Interviewer: The starting design is an antibody Fv against a type II toxin-antitoxin system MqsA family antitoxin from Chloroflexota.

The target sequence is: MICIICRQTDLIDGFTSIPLERDEFRLLIRNIPAQVCPNCGEAIVDEVAAIRLLDKAESIFEQGVMEGTHEY

The starting design is: VH: EVHLLESGGNLVQPGGSLRLSCAASGFTFSNSAMSWVRQAPGKGLEWVSGVLGYGGFTDYADAVKGRFTITRDNSKNTLYLQMNSLRAEDTAIYYCAKDFGGGGYDGFGSWGQGTLVTVSS VL: DIQMTQSPSSLSASVGDRVTITCQASQDISNYLAWYQQKPGKAPELRIYDASKLQTGVPSRFSGSGSGTDFTFTISSLQPEDIATYYCQQYDFTTLTFGPGTKVDIK

Folding the sequences together gives this model.
């Protein structure tokens, strides 16, 4: 699938990082599976990965961890 | 192709203000973490401020907290640095940098050519 | 803020020599460390990320290792085009810090 942003190249399998914030909590989740544009860096996370990401983040929030970088 | 172009560097007096701009193209600006990194003449690199992608948070090095404000305008694909209460030690080349790996910090994969700020009486 | 140190501050070596630069963090940063090369008059260029991963297009003579607080950058066989200043940089979350740099020259 060609990148819909830059229209220069196809997306490839890769990873992205997404910051998540709720109230005073500041998290960065790294190594999220995504389709990535090697030209412009556009990343598309599918529904399965998005659900797991949100479940991971909720678990971290429930543990009371205020800030940090976490792996998917 | 990722392209970053800084502008707004100038000679200013101590206590003065200056606003730097970085025009960005070739990527989804709103998804990317962006930073300002400065280098005083003959000195090393110093991270100044950054803003995460996906509407994420901003942060500042201690040396500039309260004086500098980073903002991003996703509609114009432009990163800004408002610098107030400038001091002689703020004299540096200011680089705009784009993070390699996405919305968080994974390393600065793309850099502009820099814009020179000189703070002198 | 997390403080970063580098050793040595400068070095001279012959073409073909193995060059090793170390970087230390004031606290555990896991593997969230990058190495940059900066040639005179140029912007820095990313060489290594996540302590040990080569950026695309970087020659295989460059490598990185370490985790926690102690990190190493190695050029296995120094080439003339490797004359530069090398910086480590931590990115363990909200604030970022560069090391002071290591200047590499050819003797």
């Amino acid at each position: 699938m060609i990148c819909i942003i830059c229209r220069q190249t196809d997306l490839i399998d890769g990873f992205t990082s997404i910051p998540l914030e709720r109230d005073e909590f500041r998290l960065l989740i790294r190594n999220i599976p995504a389709q990535v544009c090697p030209n412009c860096g556009e990343a598309i996370v599918d529904e399965v990965a998005a659900i797991r990401l949100l479940d991971k983040a909720e678990s971290i929030f429930e543990q009371g961890v205020m800030e940090g970088t976490h792996e998917y | 192709e990722v392209h970053l172009l800084e502008s707004g560097g100038n000679l200013v007096q101590p206590g003065g203000s200056l606003r730097l701009s970085c025009a960005a193209s070739g990527f989804t600006f709103s998804n990317s973490a962006m930073s300002w990194v400065r280098q005083a003449p003959g000195k090393g690199l110093e991270w100044v401020s950054g803003v995460l992608g996906y509407g994420g948070f901003t942060d500042y090095a201690d040396a500039v907290k309260g004086r500098f404000t980073i903002t991003r305008d996703n509609s114009k694909n432009t990163l800004y640095l408002q610098m107030n209460s400038l001091r002689a030690e703020d004299t540096a080349i200011y680089y705009c940098a784009k993070d390699f790996g996405g919305g968080g910090y994974d390393g600065f994969g793309s850099w502009g050519q820099g814009t020179l700020v000189t703070v002198s009486s | 803020d997390i403080q970063m140190t580098q050793s040595p501050s400068s070095l001279s070596a012959s073409v073909g020599d193995r060059v090793t630069i170390t970087c230390q963090a004031s606290q555990d940063i896991s593997n969230y460390l990058a190495w940059y090369q900066q040639k005179p008059g140029k912007a820095p260029e990313l060489r290594i990320y996540d302590a040990s991963k080569l950026q695309t297009g970087v020659p295989s003579r460059f490598s990185g290792s370490g985790s926690g607080t102690d990190f190493t950058f190695t050029i296995s066989s120094l080439q003339p085009e490797d004359i530069a200043t090398y910086y480590c940089q931590q990115y363990d979350f909200t604030t970022l810090t560069f090391g002071p740099g290591t200047k590499v020259d050819i003797k």

How does it sit?

Designer: The complexes are models, and every binding outcome is predicted from them rather than measured. Numbering runs sequentially along each chain.

Heavy CDR3 lies along a target strand, where heavy Gly103 and Asp106 hydrogen-bond to target Ser17. Heavy Leu52 and Tyr54 cover target Pro19 and Ile18, while light Phe93 rests against a patch around target Leu28. Target Arg30 forms salt bridges with heavy Asp106 and light Asp50, as target Arg26 does with heavy Asp59.

Interviewer: What comes of the first step, heavy tyrosine 105 to tryptophan in CDR3?

Designer: It is predicted to impair binding. The tyrosine only grazes target Leu28 and Arg30, and the variant cannot be placed reliably, so the contacts offer no explanation. The starting design remains the parent sequence.

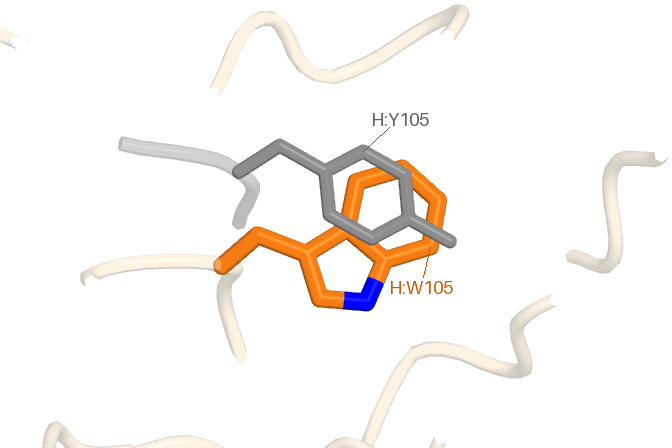
Heavy tyrosine 105 to tryptophan, with no target residue near enough to draw; close-ups show old side chains gray, new ones orange and target residues blue. The close-ups each come from a single predicted structure, whose polar contacts are dashed; the text counts only contacts that most of the models share.

Interviewer: And heavy glycine 101 to valine, in the same loop?

Designer: This mutation is predicted to improve binding. Glycine skims target Phe15, Thr16 and Ser17, whereas valine settles against target Val36, probably burying some nonpolar surface. Valine joins the parent sequence.

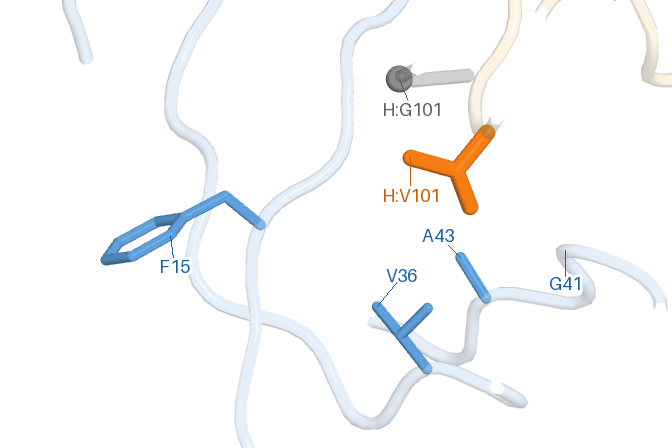
Heavy glycine 101 to valine, with target Phe15, Val36, Gly41 and Ala43.

Interviewer: What about heavy glycine 26 to arginine and threonine 28 to proline in CDR1, with heavy leucine 52 to isoleucine in CDR2?

Designer: Together they are predicted to impair binding severely, and are dropped. In the parent, the glycine lies near target Ile5 and Cys40, the threonine hydrogen-bonds to target Glu42, and the leucine covers target Pro19. Proline cannot donate that hydrogen bond, but without a dependable model of the variant, no single mutation takes the blame.

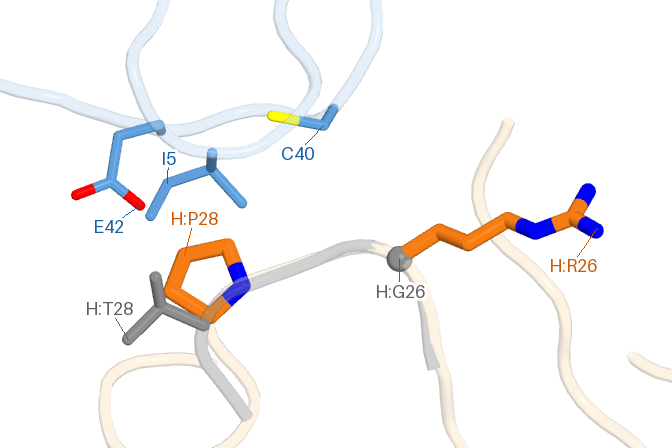
Heavy threonine 28 to proline and glycine 26 to arginine, overlaid on the earlier pose, with target Ile5, Cys40 and Glu42.

Interviewer: How do heavy glycine 103 to valine and light tyrosine 91 to aspartate fare, each in its chain's CDR3?

Designer: The pair is predicted to impair binding greatly, so the parent stands. The glycine bonds backbone to backbone with target Ser17, and the tyrosine brushes target Arg30. Valine might crowd that close backbone pairing, though the variant's placement is uncertain and aspartate may contribute.

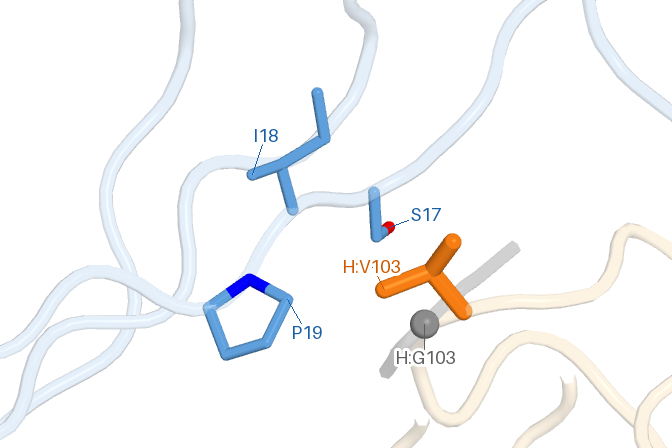
Heavy glycine 103 to valine, with target Ser17, Ile18 and Pro19.

Interviewer: What does heavy aspartate 106 to glutamate do in CDR3?

Designer: Predicted binding is about unchanged. The longer acid loses the salt bridge to target Arg30, only skimming it along with target Thr16 and Ser17. That bridge seems dispensable here, and aspartate stays.

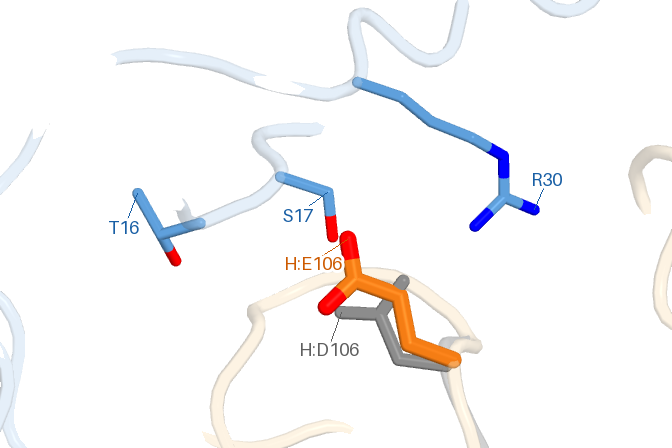
Heavy aspartate 106 to glutamate, with target Thr16, Ser17 and Arg30.

Interviewer: And heavy tyrosine 105 to tryptophan again, now alongside heavy Val101?

Designer: Here it is predicted to impair binding sharply, and is not kept. Tyrosine's faint contacts with target Leu28 and Arg30 do not explain so large an effect, and no trustworthy complex emerges.

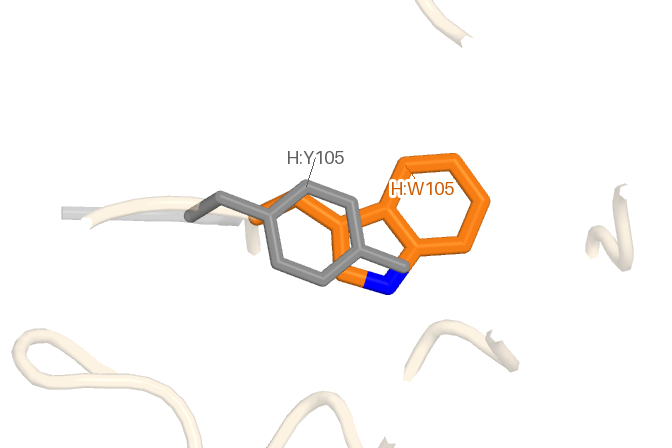
Heavy tyrosine 105 to tryptophan, overlaid on the earlier pose, with no target residue near enough to draw.

Interviewer: What about heavy leucine 52 to isoleucine with heavy aspartate 59 to glycine, both in CDR2?

Designer: They are predicted to impair binding heavily, and are discarded. Glycine cannot keep the salt bridge to target Arg26, and isoleucine's different branching may fit target Pro19 poorly. With no reliable placement, either could be responsible.

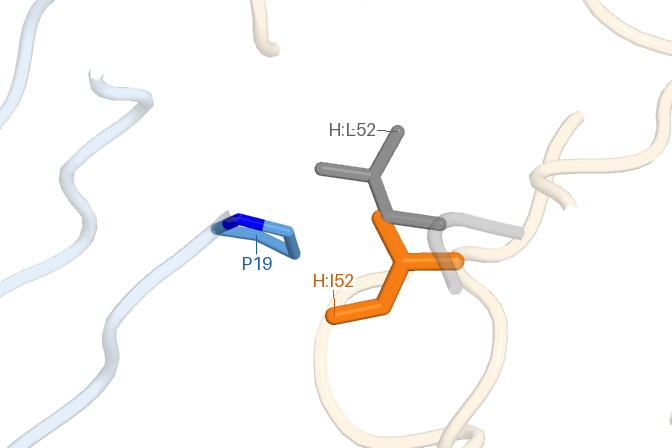
Heavy leucine 52 to isoleucine, overlaid on the earlier pose, with target Pro19.

Interviewer: And heavy tyrosine 54 to tryptophan, also in CDR2?

Designer: It leaves predicted binding much the same. In this parent, tyrosine rests on target Pro19. The larger ring also reaches target Ile18, but heavy Asp106 loses its bridge to target Arg30. Tyrosine is retained.

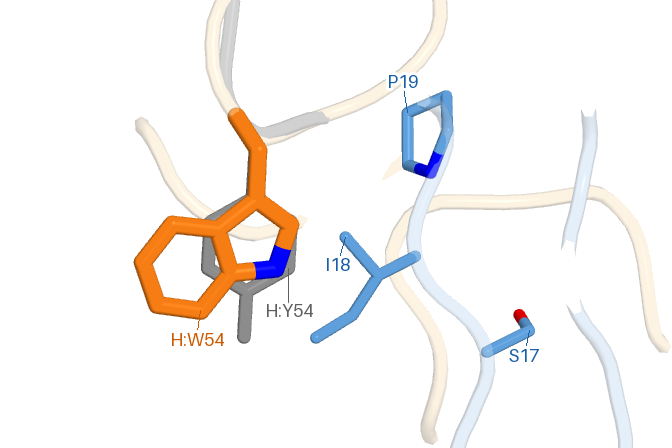
Heavy tyrosine 54 to tryptophan, with target Ser17, Ile18 and Pro19.

Interviewer: What follows from heavy phenylalanine 29 to leucine in CDR1?

Designer: That is predicted to improve binding, and is carried forward. Neither residue steadily touches the target, so the effect is probably indirect, perhaps through loop shape. Heavy Asn31 gains packing and a hydrogen bond with target Glu42, and heavy Phe57 reaches target Leu27, although heavy Gly104 loses its bond to target Ser17.

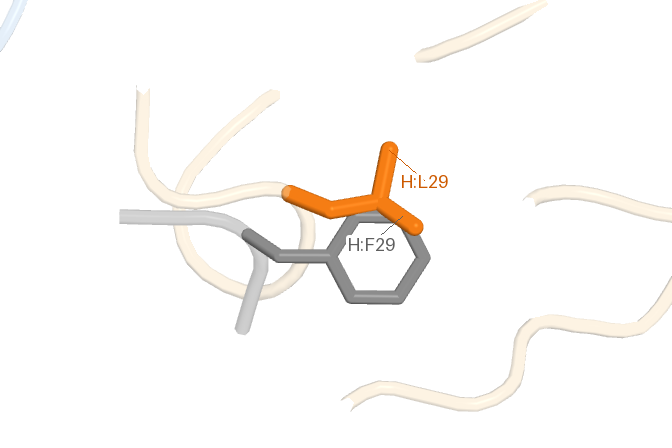
Heavy phenylalanine 29 to leucine, with no target residue near enough to draw.

Interviewer: How about heavy phenylalanine 57 to serine in CDR2, with heavy phenylalanine 100 to arginine in CDR3?

Designer: This step is predicted to improve binding, and both enter the parent sequence. The ring at 57 lies across target Pro19 through Glu21, plus Arg26 and Leu27. Serine instead hydrogen-bonds to target Glu21 and Arg26, which plausibly suits those charged residues. Position 100 only grazes target Gly41 either way. Heavy Gly104 regains its bond to target Ser17 while some contacts elsewhere lapse, and neither mutation can be credited alone.

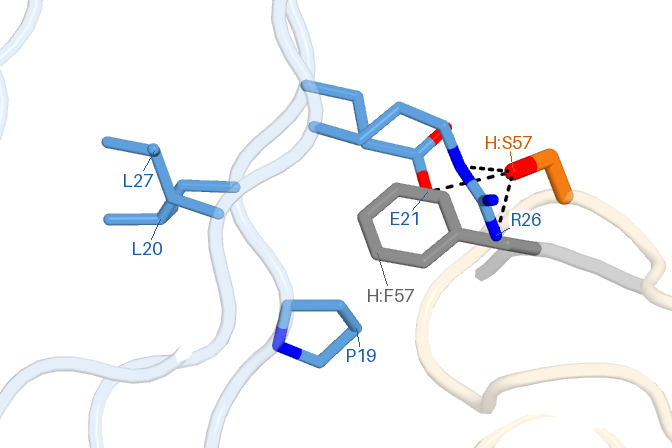
Heavy phenylalanine 57 to serine, with target Pro19, Leu20, Glu21, Arg26 and Leu27.

Interviewer: And heavy glycine 53 to aspartate in CDR2?

Designer: It is predicted to impair binding greatly. Glycine sits lightly beside target Pro19, while aspartate meets target Thr16 and hydrogen-bonds to target Ser17. The antibody shifts, breaking bonds from heavy Asn31 to target Glu42 and from heavy Ser57's backbone to target Glu21. The new contacts apparently fail to compensate, so glycine stays.

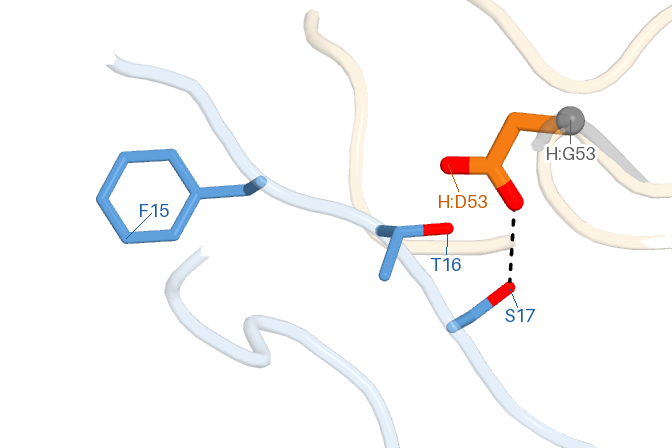
Heavy glycine 53 to aspartate, the old binder overlaid on the new pose, with target Phe15, Thr16 and Ser17.

Interviewer: What about heavy phenylalanine 27 to asparagine in CDR1, with heavy glycine 104 to histidine and tyrosine 105 to glutamine in CDR3?

Designer: The combination is predicted to impair binding severely, and is set aside. The phenylalanine lies near target Ile5, Cys40 and Glu42, while the backbones at 104 and 105 bond to target Ser17 and Arg30, respectively. Replacing glycine may distort that loop, but the variant's model is too uncertain to say.

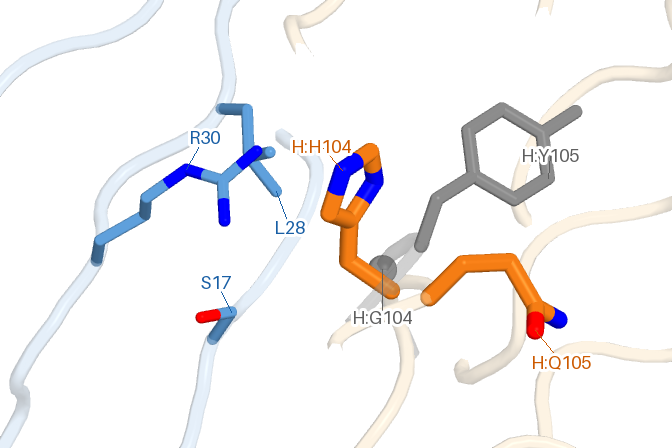
Heavy glycine 104 to histidine and tyrosine 105 to glutamine, with target Ser17, Leu28 and Arg30.

Interviewer: And heavy leucine 52 to phenylalanine, with light aspartate 92 to asparagine in light CDR3?

Designer: Predicted binding holds about level, and neither is adopted. Phenylalanine covers target Pro19 as leucine does, and light 92 remains at the edge of target Thr69. Elsewhere, some packing is gained and some hydrogen bonds are lost.

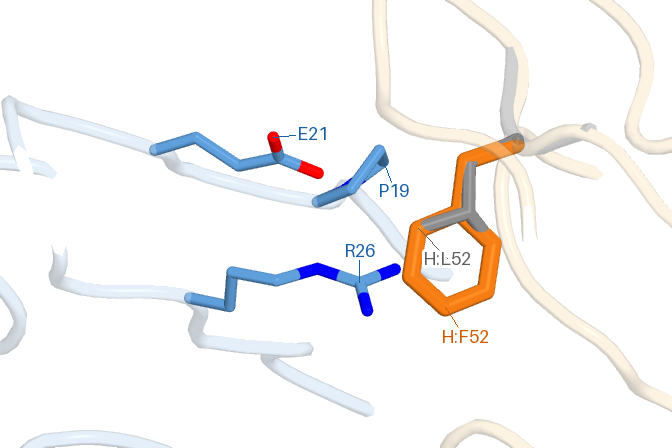
Heavy leucine 52 to phenylalanine, with target Pro19, Glu21 and Arg26.

Interviewer: What do heavy arginine 100 to glycine and light phenylalanine 93 to glutamine do in the CDR3 loops?

Designer: They are predicted to impair binding sharply, leaving the parent in place. The arginine hardly reaches target Gly41, but the phenylalanine presses against target Arg26, Leu28 and Gly68. No convincing complex results; losing the ring is a plausible cause, though glycine could also loosen the heavy loop.

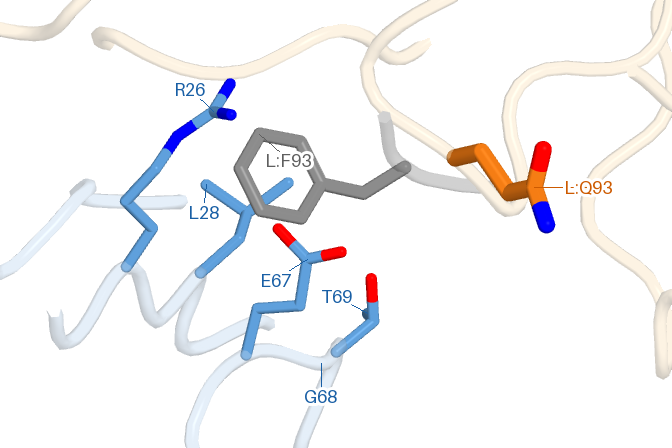
Light phenylalanine 93 to glutamine, with target Arg26, Leu28, Glu67, Gly68 and Thr69.

Interviewer: How about heavy glycine 56 to alanine in CDR2, with heavy tyrosine 105 to tryptophan and aspartate 106 to glutamate?

Designer: Together they are predicted to improve binding, and all are kept. Where glycine only brushes target Glu21, alanine nestles against it and target Pro19. Tryptophan trades a backbone bond to target Arg30 for packing against target Leu28. Glutamate keeps aspartate's hydrogen bond to target Ser17, also engages that residue's backbone, and bridges to target Arg30.

Alone in earlier parents, this tryptophan is unfavorable and this glutamate neutral, so their value appears to depend on the surrounding sequence.

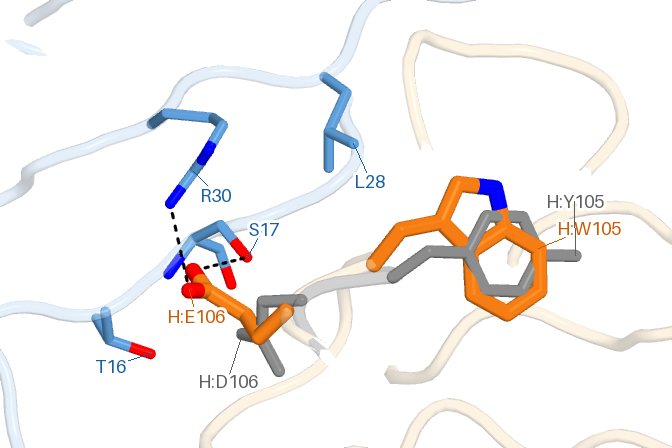
Heavy aspartate 106 to glutamate and tyrosine 105 to tryptophan, with target Thr16, Ser17, Leu28 and Arg30.

Interviewer: And light tyrosine 91 to glutamate in CDR3?

Designer: That mutation is predicted to impair binding, and is dropped. Tyrosine grazes target Arg30, but glutamate makes no lasting target contact despite its complementary charge. Heavy Trp105 also leaves target Leu28, and heavy Glu106 loses its hydrogen bonds to target Ser17, suggesting that the tyrosine supports heavy CDR3.

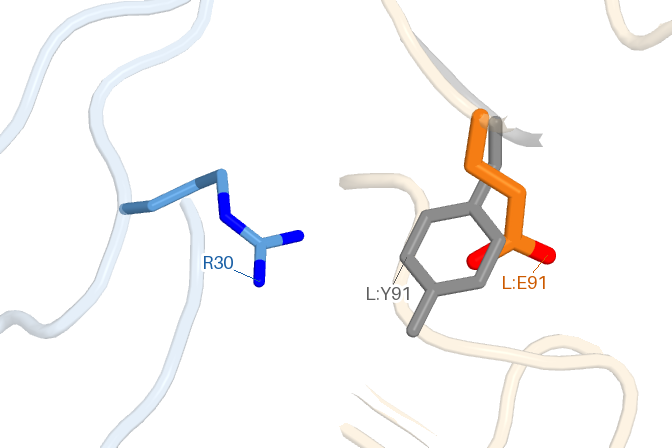
Light tyrosine 91 to glutamate, with target Arg30.

Interviewer: Which design comes out best overall?

Designer: The one carrying heavy Leu29, Ala56, Ser57, Arg100, Val101, Trp105 and Glu106, with the light chain unchanged. It is predicted to bind far better than the start, with a confidently modelled interface.

Its sequence is: VH: EVHLLESGGNLVQPGGSLRLSCAASGFTLSNSAMSWVRQAPGKGLEWVSGVLGYGASTDYADAVKGRFTITRDNSKNTLYLQMNSLRAEDTAIYYCAKDRVGGGWEGFGSWGQGTLVTVSS VL: DIQMTQSPSSLSASVGDRVTITCQASQDISNYLAWYQQKPGKAPELRIYDASKLQTGVPSRFSGSGSGTDFTFTISSLQPEDIATYYCQQYDFTTLTFGPGTKVDIK

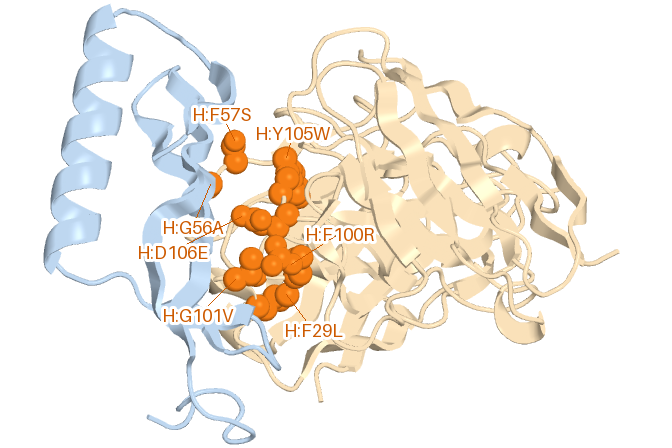
The whole final complex, target pale blue and binder pale orange, with side chains that differ from the start as orange spheres.

Interviewer: What does this target want from a binder?

Designer: The predictions favor glycines at heavy 102 to 104, whose backbones bond to target Gly41 and Ser17. Around them, they favor hydrophobic packing: heavy Val101 on target Val36, heavy Leu52 and Tyr54 on target Pro19 and Ile18, and light Phe93 on target Leu28. Heavy Trp105 is favored only in the design that also has heavy Ala56 and Glu106.

Acids at heavy 59, heavy 106 and light 50 suit target Arg26 and Arg30, while small polar residues at heavy 28, 31 and 57 suit target Glu42 and Glu21. The predictions disfavor aspartate at heavy 53 and acids at light 91. More tentatively, because those mutations come in combinations, they argue against isoleucine at heavy 52, bulk at heavy 103 or 104, and removing heavy Asp59 or light Phe93.